# Mutating a nanobody against a HicA family toxin

The target is a HicA family toxin from a type II toxin-antitoxin system, possibly a single domain of it: MSVNPLKNVSLKECRRFLLKVGCQNKRTTGGHEHWTRSDLLRPITIQTHIDPVPERIMKQIIKALEIDRDEFLEIMKSL

The binder starts as this nanobody (VHH): QVQLQESGGGLVQPGGSLRLSCAASGTLIANSRMGWYRQAPGKERELVASINRKGYKIYAESVEGRFTISRDNVKNTLYLQMNSLKPEDTAMYYCRDSDRGSWGQGTQVTVSS

This is the structural model for those sequences.
Amino acid sequence: MSVNPLKNVSLKECRRFLLKVGCQNKRTTGGHEHWTRSDLLRPITIQTHIDPVPERIMKQIIKALEIDRDEFLEIMKSL
Amino acid sequence: QVQLQESGGGLVQPGGSLRLSCAASGTLIANSRMGWYRQAPGKERELVASINRKGYKIYAESVEGRFTISRDNVKNTLYLQMNSLKPEDTAMYYCRDSDRGSWGQGTQVTVSS
Repeated sequence: MSVNPLKNVSLKECRRFLLKVGCQNKRTTGGHEHWTRSDLLRPITIQTHIDPVPERIMKQIIKALEIDRDEFLEIMKSL
Repeated sequence: QVQLQESGGGLVQPGGSLRLSCAASGTLIANSRMGWYRQAPGKERELVASINRKGYKIYAESVEGRFTISRDNVKNTLYLQMNSLKPEDTAMYYCRDSDRGSWGQGTQVTVSS
């Protein structure tokens, strides 16, 4: 039975995922981490005090990175 | 309409190499998220490698370091270079255009002594 892989992603897991896919934490300002990758038009922003990361935010992150659900699952196995 | 035609599968000994090709028509692979999937008997189809519109590549952990996805936008062809093949790599390999949801018919890779 499948589980929703975007639910209950911890803040720590999300950071590890971003690192794995080539993002860098450029700065943290006012409770927000700004993560960049050379192909992104704007940084991915996550809130440092929200854990787990809301599913809606995880959806926005993978959409910006052009990573689909199957790709996300594979990456998460390797963390 | 998108058509994807895989080729290059075959029988190979462990440690050997194969290069799979996926010729695309009805779409430009430069404008699509493209990928290779595989399915062994009795198992679900799994991602092997993908490449997005900007050339960012993702690999399954089991193949990282051994397989390389690439594309030739002039020939409109996707490739999978498979090195250091293992019996566990035995599967039907499928090309996919993830943006259109299109699949090829597959090419068999068998790694056996």

The site on the target includes the helical residues Lys20, Val21, Ala64, Leu65, Asp70, Glu71, Glu74 and Ile75, along with the loop residues Gly22, Arg37 to Leu40 and Glu66 to Asp68. Numbering is sequential along each chain and follows no antibody scheme.

All structures and outcomes here are computed rather than measured, and each change in binding reflects how a structure prediction model rates that mutant's interface. Each mutant is made from the running best and compared with it.

## R33I

Q: What happens when Arg33, in the binder's CDR1 loop, becomes isoleucine?

A: R33I ranks far better and becomes the running best. The starting design cannot be placed reliably on the target, whereas the mutant settles with Ile33 against target Glu66. A compact, branched hydrophobic side chain may fit here more easily than a long, flexible one, although there are no earlier contacts to compare.

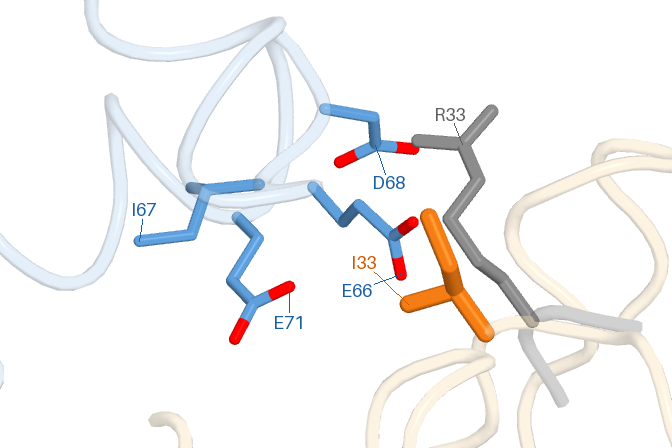
R33I is shown with the old side chain in gray, the new one in orange, and target Glu66, Ile67, Asp68 and Glu71 in blue. These views use one predicted model apiece and draw its polar contacts as dashes; some don't hold up in repeat predictions, and the text doesn't count them.

## S98F/G101K

Q: How does the design fare with two larger residues in CDR3, phenylalanine at 98 and lysine at 101?

A: The pair is computed to be highly favorable, and both mutations are carried forward. Binder Ser98 touches only target Asp68, while Phe98 spans Asp68 and Glu71. Position 101 makes no lasting contact before or after. Elsewhere, binder Leu47 shifts from target Ile75 to Glu74, and target Asp68 loses its salt bridge to binder Arg96 and gains a like-charged neighbor in binder Asp99. The ring's broader packing plausibly outweighs these electrostatic costs.

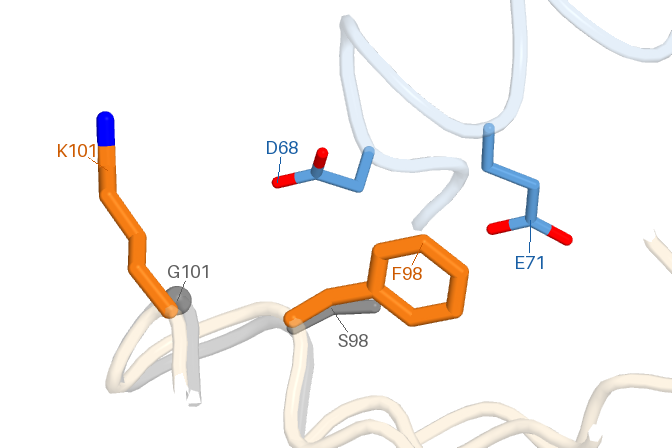
S98F/G101K is shown with target Asp68 and Glu71.

## F98S/D99N

Q: What if binder position 98 returns to serine while the adjacent Asp99 becomes a neutral asparagine?

A: This mutant ranks far worse and is dropped. The like-charge pairing of binder Asp99 with target Asp68 disappears, and binder Arg96 regains its salt bridge there. However, Ser98 no longer reaches target Glu71, binder Leu47 slips back to target Ile75, and CDR2 loses contacts with target Leu65 and Glu66. Better charge matching apparently cannot make up for the lost fit.

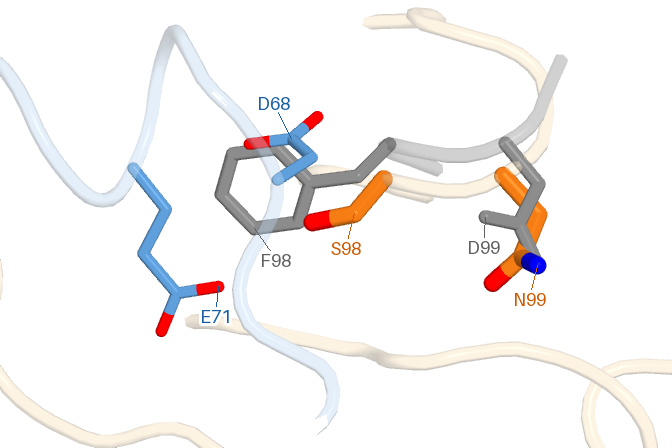
F98S/D99N appears beside target Asp68 and Glu71.

## N52D/Y56R

Q: What comes of adding two charges to CDR2, aspartate at 52 and arginine at 56?

A: The change is computed to be strongly unfavorable. In the running best, binder Asn52 hydrogen-bonds to target Asp39 and the Leu65 backbone, and binder Tyr56 lies against target Arg37 and Asp39. The mutant has no dependable placement. Repulsion is a reasonable guess, since each new charge would sit near a target charge of the same sign.

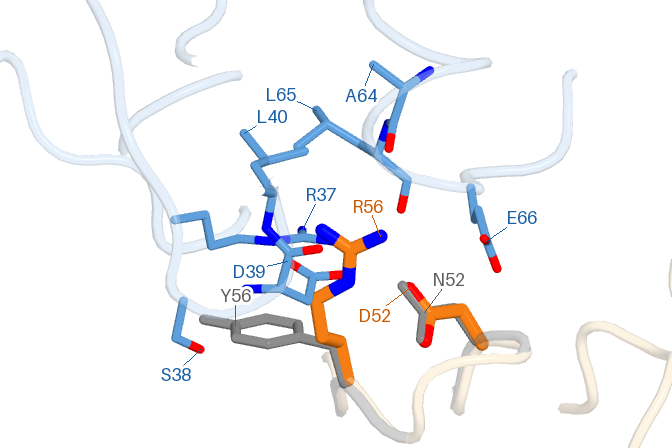
N52D/Y56R is laid onto the earlier design's pose, near target Arg37, Asp39, Leu65 and Glu66.

## I33S

Q: How does a small, polar serine compare with isoleucine at CDR1 position 33?

A: Serine ranks far worse, so Ile33 stays. Packing against target Glu66 gives way to a hydrogen bond with that residue's backbone, and binder Lys101 gains a salt bridge to target Asp70. These new polar contacts do not rescue the mutant, which suggests that nonpolar bulk of a suitable shape matters more at 33.

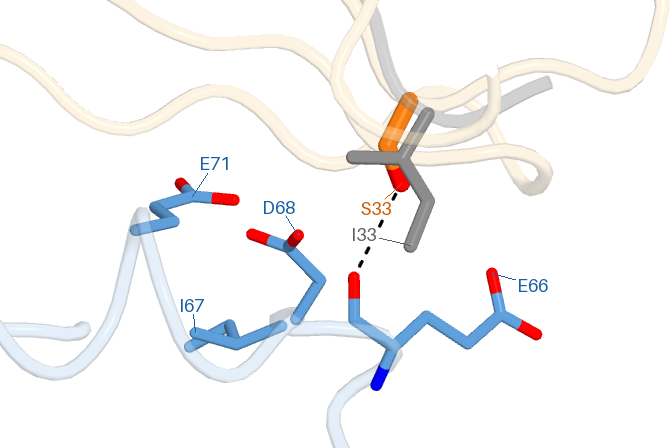
I33S is drawn with target Glu66, Ile67, Asp68 and Glu71.

## N52D/I58P

Q: What follows when aspartate at 52 is paired with proline at 58, both in CDR2?

A: The mutant ranks far worse and is set aside. The model cannot settle on a bound arrangement. Binder Ile58 normally rests on target Val21 and Ile67, a hydrophobic patch that proline might cover poorly while also constraining the backbone. Aspartate, meanwhile, lacks the amide with which binder Asn52 can donate hydrogen bonds. Either mutation could be responsible.

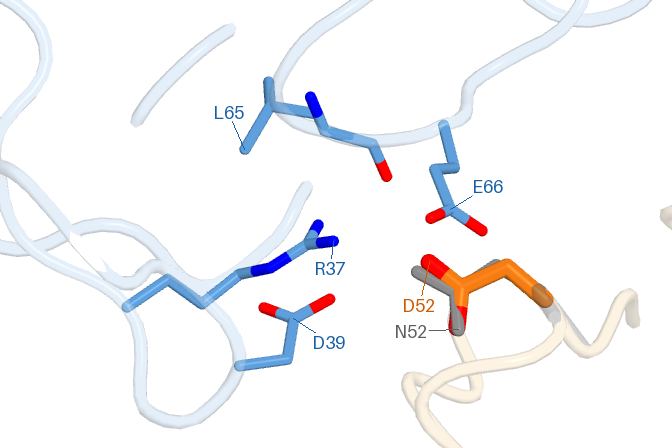
N52D is overlaid on the earlier design's pose, with target Arg37, Asp39, Leu65 and Glu66.

## K54R/K57P

Q: Two CDR2 lysines change, Lys54 to arginine and Lys57 to proline. Where does this mutant rank?

A: It ranks better and takes over as the running best. Binder Lys54 already touches target Asp39 and Glu66 and hydrogen-bonds to the Asp39 backbone. Arg54 keeps those contacts, forms salt bridges with both acids and adds a hydrogen bond to the backbone of target Ala64. Its broad guanidinium group can serve several partners at once, which probably offsets its closeness to the positive target Arg37. Binder position 57 has no stable contact in either form, though an indirect effect of proline remains possible.

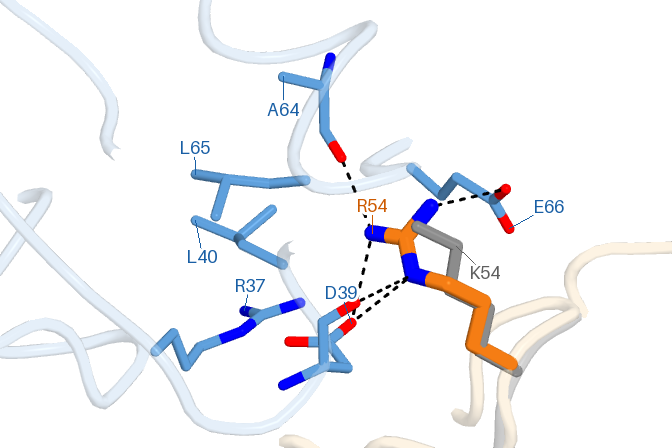
K54R is shown among target Arg37, Asp39, Ala64 and Glu66.

## N52I/I58L

Q: What is the effect of isoleucine at 52 together with leucine at 58 in CDR2?

A: The combination is computed to be very unfavorable and is not kept. No trustworthy complex emerges. Isoleucine cannot reproduce the side-chain hydrogen bonds of binder Asn52 to target Asp39 and Leu65. Leucine at 58 looks milder, but its different branching could also alter the fit against target Val21 and Ile67.

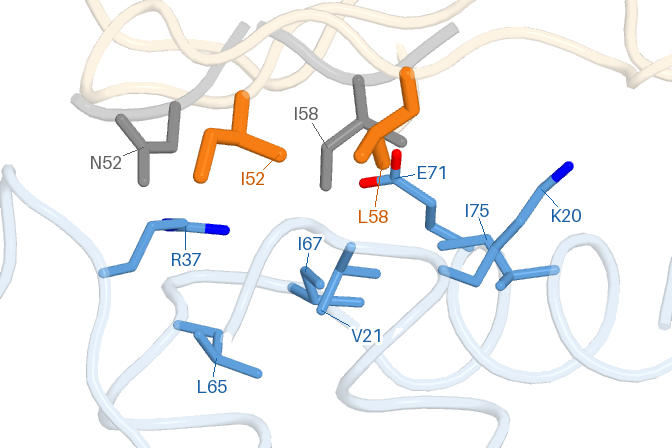
N52I/I58L appears with target residues including Val21, Arg37, Leu65 and Ile67.

## R54N

Q: How does asparagine do in place of arginine at CDR2 position 54?

A: It ranks worse, and Arg54 remains. The shorter, neutral Asn54 only grazes target Asp39 and Glu66, giving up both salt bridges and the backbone hydrogen bonds. Because this mutation comes alone, it supports the idea that reach and positive charge are useful here.

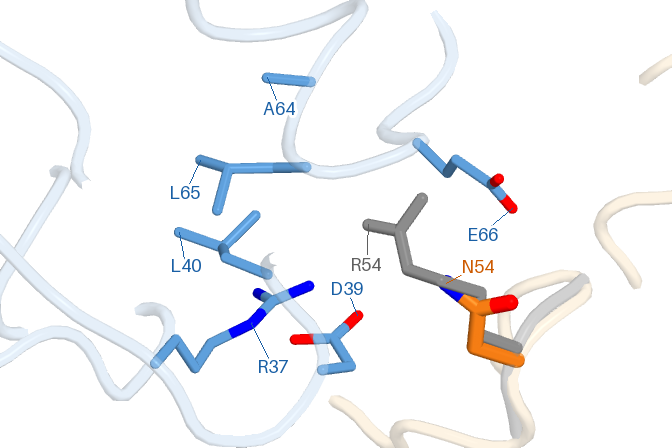
R54N is drawn near target Arg37, Asp39, Ala64 and Glu66.

## I33L/Y56R

Q: Suppose Ile33 in CDR1 becomes leucine and Tyr56 in CDR2 becomes arginine. What results?

A: The mutant ranks far worse, leaving the running best unchanged. Binder Leu33 still touches target Glu66 and also reaches Asp68. Binder Arg56 lies against target Arg37 and Asp39 as tyrosine does, but brings a positive charge close to Arg37. That repulsion may explain the drop, though leucine's different shape could contribute.

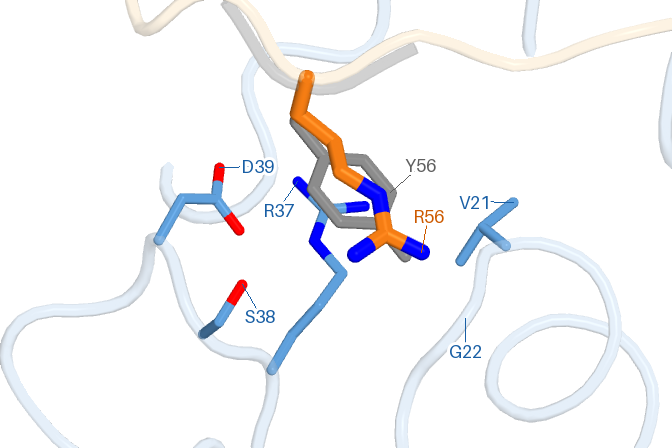
Y56R is shown beside target Val21, Gly22, Arg37, Ser38 and Asp39.

## N52W/Y56Q

Q: What if CDR2 gains a ring at 52, as tryptophan, and trades its ring at 56 for glutamine?

A: This exchange is computed to be highly unfavorable and is discarded. The binder's position becomes uncertain, so the explanation rests on the old contacts. Tryptophan may be too large for the space binder Asn52 occupies among target Asp39, Leu65 and Glu66, and glutamine offers less flat surface to target Arg37.

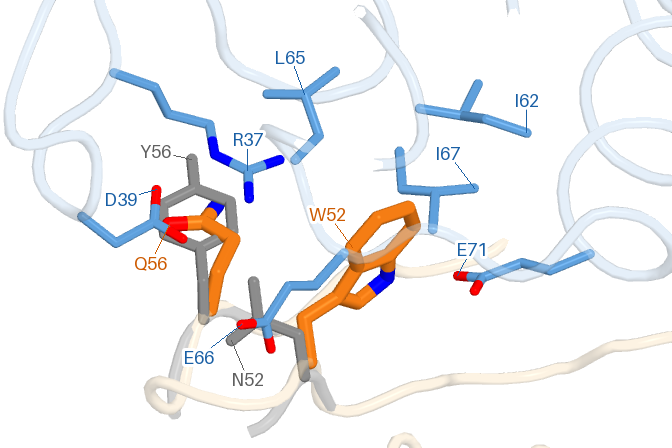
N52W/Y56Q is placed on the earlier design's pose, near target Arg37, Asp39, Leu65 and Glu66.

## R53E

Q: What does reversing the charge at CDR2 position 53, from arginine to glutamate, do?

A: R53E ranks far worse, so arginine is retained. Binder Arg53 holds target Glu66 through packing, a backbone hydrogen bond and a salt bridge. With glutamate, the model finds no convincing way to dock the binder. The likely cause is that an attraction has become a repulsion between two acids.

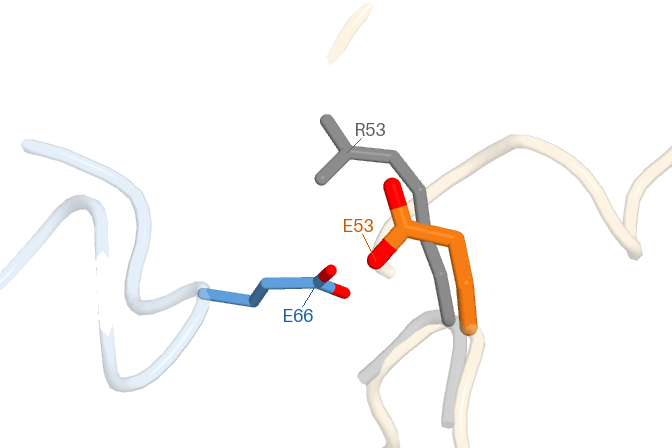
R53E is laid onto the earlier design's pose, next to target Glu66.

## L28K/I33R

Q: How does the binder respond to two positive charges in CDR1, lysine at 28 and the original arginine at 33?

A: The result ranks far worse, and neither mutation is kept. Binder position 28 has no persistent target contact either way. Arg33 forms salt bridges with target Asp68 and Glu71, but binder Phe98 loses its packing on Asp68, and binder Asn52 loses its hydrogen bond to target Leu65. Arginine seems to win its contacts at the expense of others, a reading consistent with R33I.

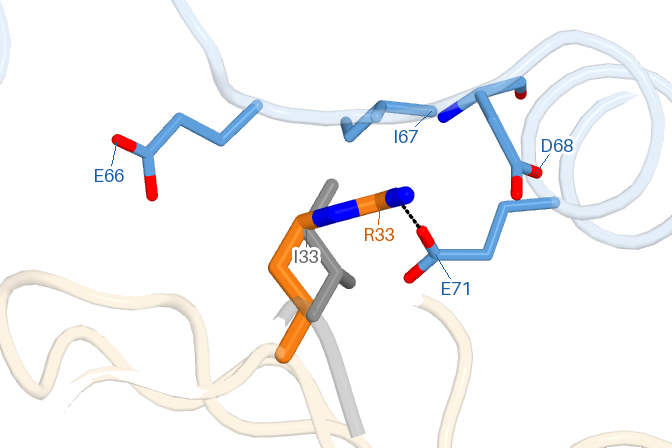
I33R appears with target Glu66, Ile67, Asp68 and Glu71.

## R53N/R54F

Q: What happens when the adjacent CDR2 arginines become asparagine at 53 and phenylalanine at 54?

A: The pair is computed to be strongly unfavorable and goes no further. The mutant has no well-defined binding mode. Neither neutral side chain can replace the arginines' salt bridges to target Glu66 and Asp39, a plausible cause that agrees with the single mutations at both positions.

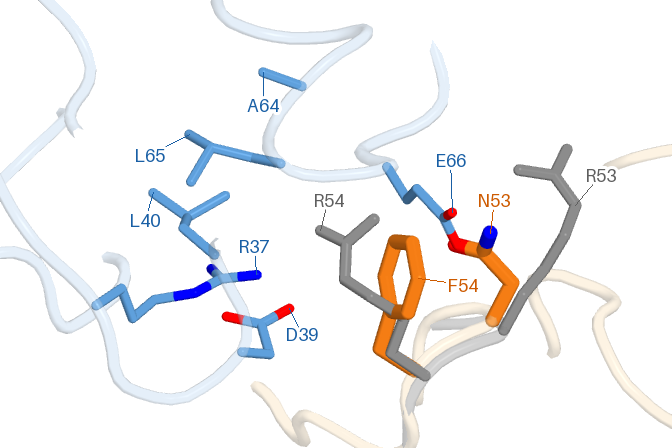
R53N/R54F is overlaid on the earlier design's pose, with target Arg37, Asp39, Ala64 and Glu66.

## N52Y/F98R

Q: Where does a mutant with tyrosine at 52 in CDR2 and arginine at 98 in CDR3 land?

A: It ranks far worse, and the running best stands. The complex can no longer be predicted with confidence. Tyrosine may crowd the space around target Leu65 and Glu66, while arginine removes the ring that covers target Asp68 and Glu71. The two effects cannot be separated.

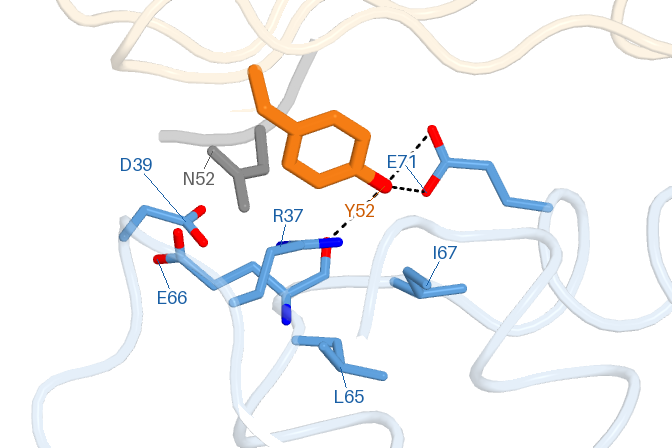
N52Y is shown with target Arg37, Asp39, Leu65, Glu66, Ile67 and Glu71.

## F98Q

Q: How does glutamine compare with phenylalanine at CDR3 position 98?

A: Glutamine ranks worse, so Phe98 stays. Binder Gln98 hydrogen-bonds to target Glu71 but loses the ring's packing. Target Asp68 also regains its salt bridge with binder Arg96 and is no longer close to binder Asp99. With only one residue changed, this is the clearest sign that packing at 98 is worth more than those polar gains.

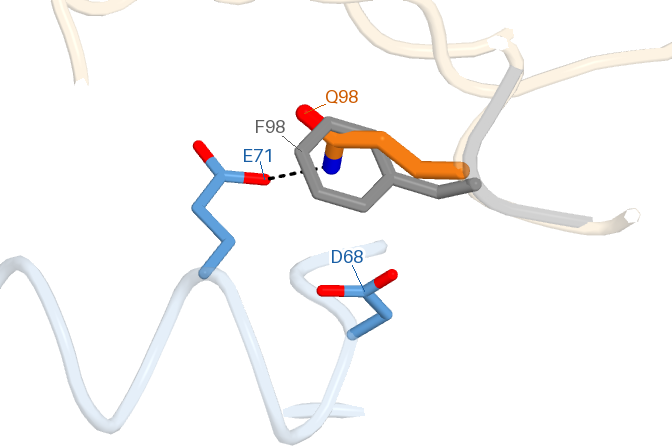
F98Q is drawn beside target Asp68 and Glu71.

## The final design: R33I/K54R/K57P/S98F/G101K

The overall best ranks far better than the start and has a confidently predicted interface. Its sequence is: QVQLQESGGGLVQPGGSLRLSCAASGTLIANSIMGWYRQAPGKERELVASINRRGYPIYAESVEGRFTISRDNVKNTLYLQMNSLKPEDTAMYYCRDFDRKSWGQGTQVTVSS

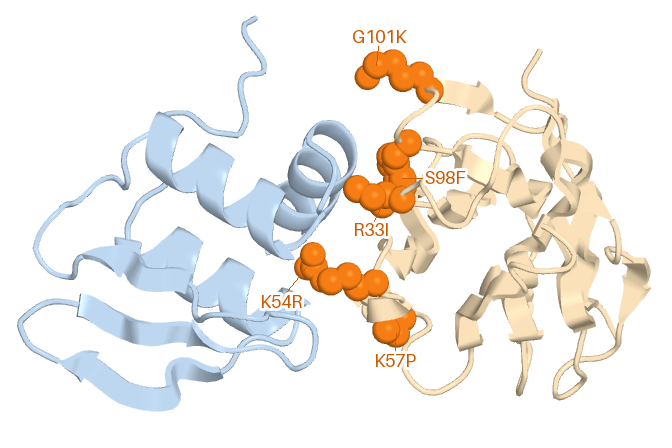
The whole final complex is shown with the target in pale blue, the binder in pale orange and the side chains that differ from the start as orange spheres.

## What this target wants from a binder

Although the site is rich in acids, the predictions favor hydrophobic packing along part of it, with binder Ile33 on target Glu66 and binder Phe98 across target Asp68 and Glu71. Positive charge is favored in CDR2, where Arg53 pairs with target Glu66 and Arg54 bridges target Asp39 and Glu66.

The predictions also favor keeping a small amide at binder position 52, an aromatic ring at 56 and isoleucine at 58, though none of these is ever mutated alone. Untested contacts complete the modelled interface: binder Tyr37 and Leu47 rest on target Glu74, binder Ser50 hydrogen-bonds to target Glu71, and binder Arg96 pairs with target Asp70.

For predicted binding, the things to avoid are an acid at binder position 53, a short neutral residue at 54, and probably acidic or bulky residues at 52 and a positive charge at 56. At 33 and 98, the predictions favor keeping nonpolar packing even when a replacement offers a new hydrogen bond or salt bridge.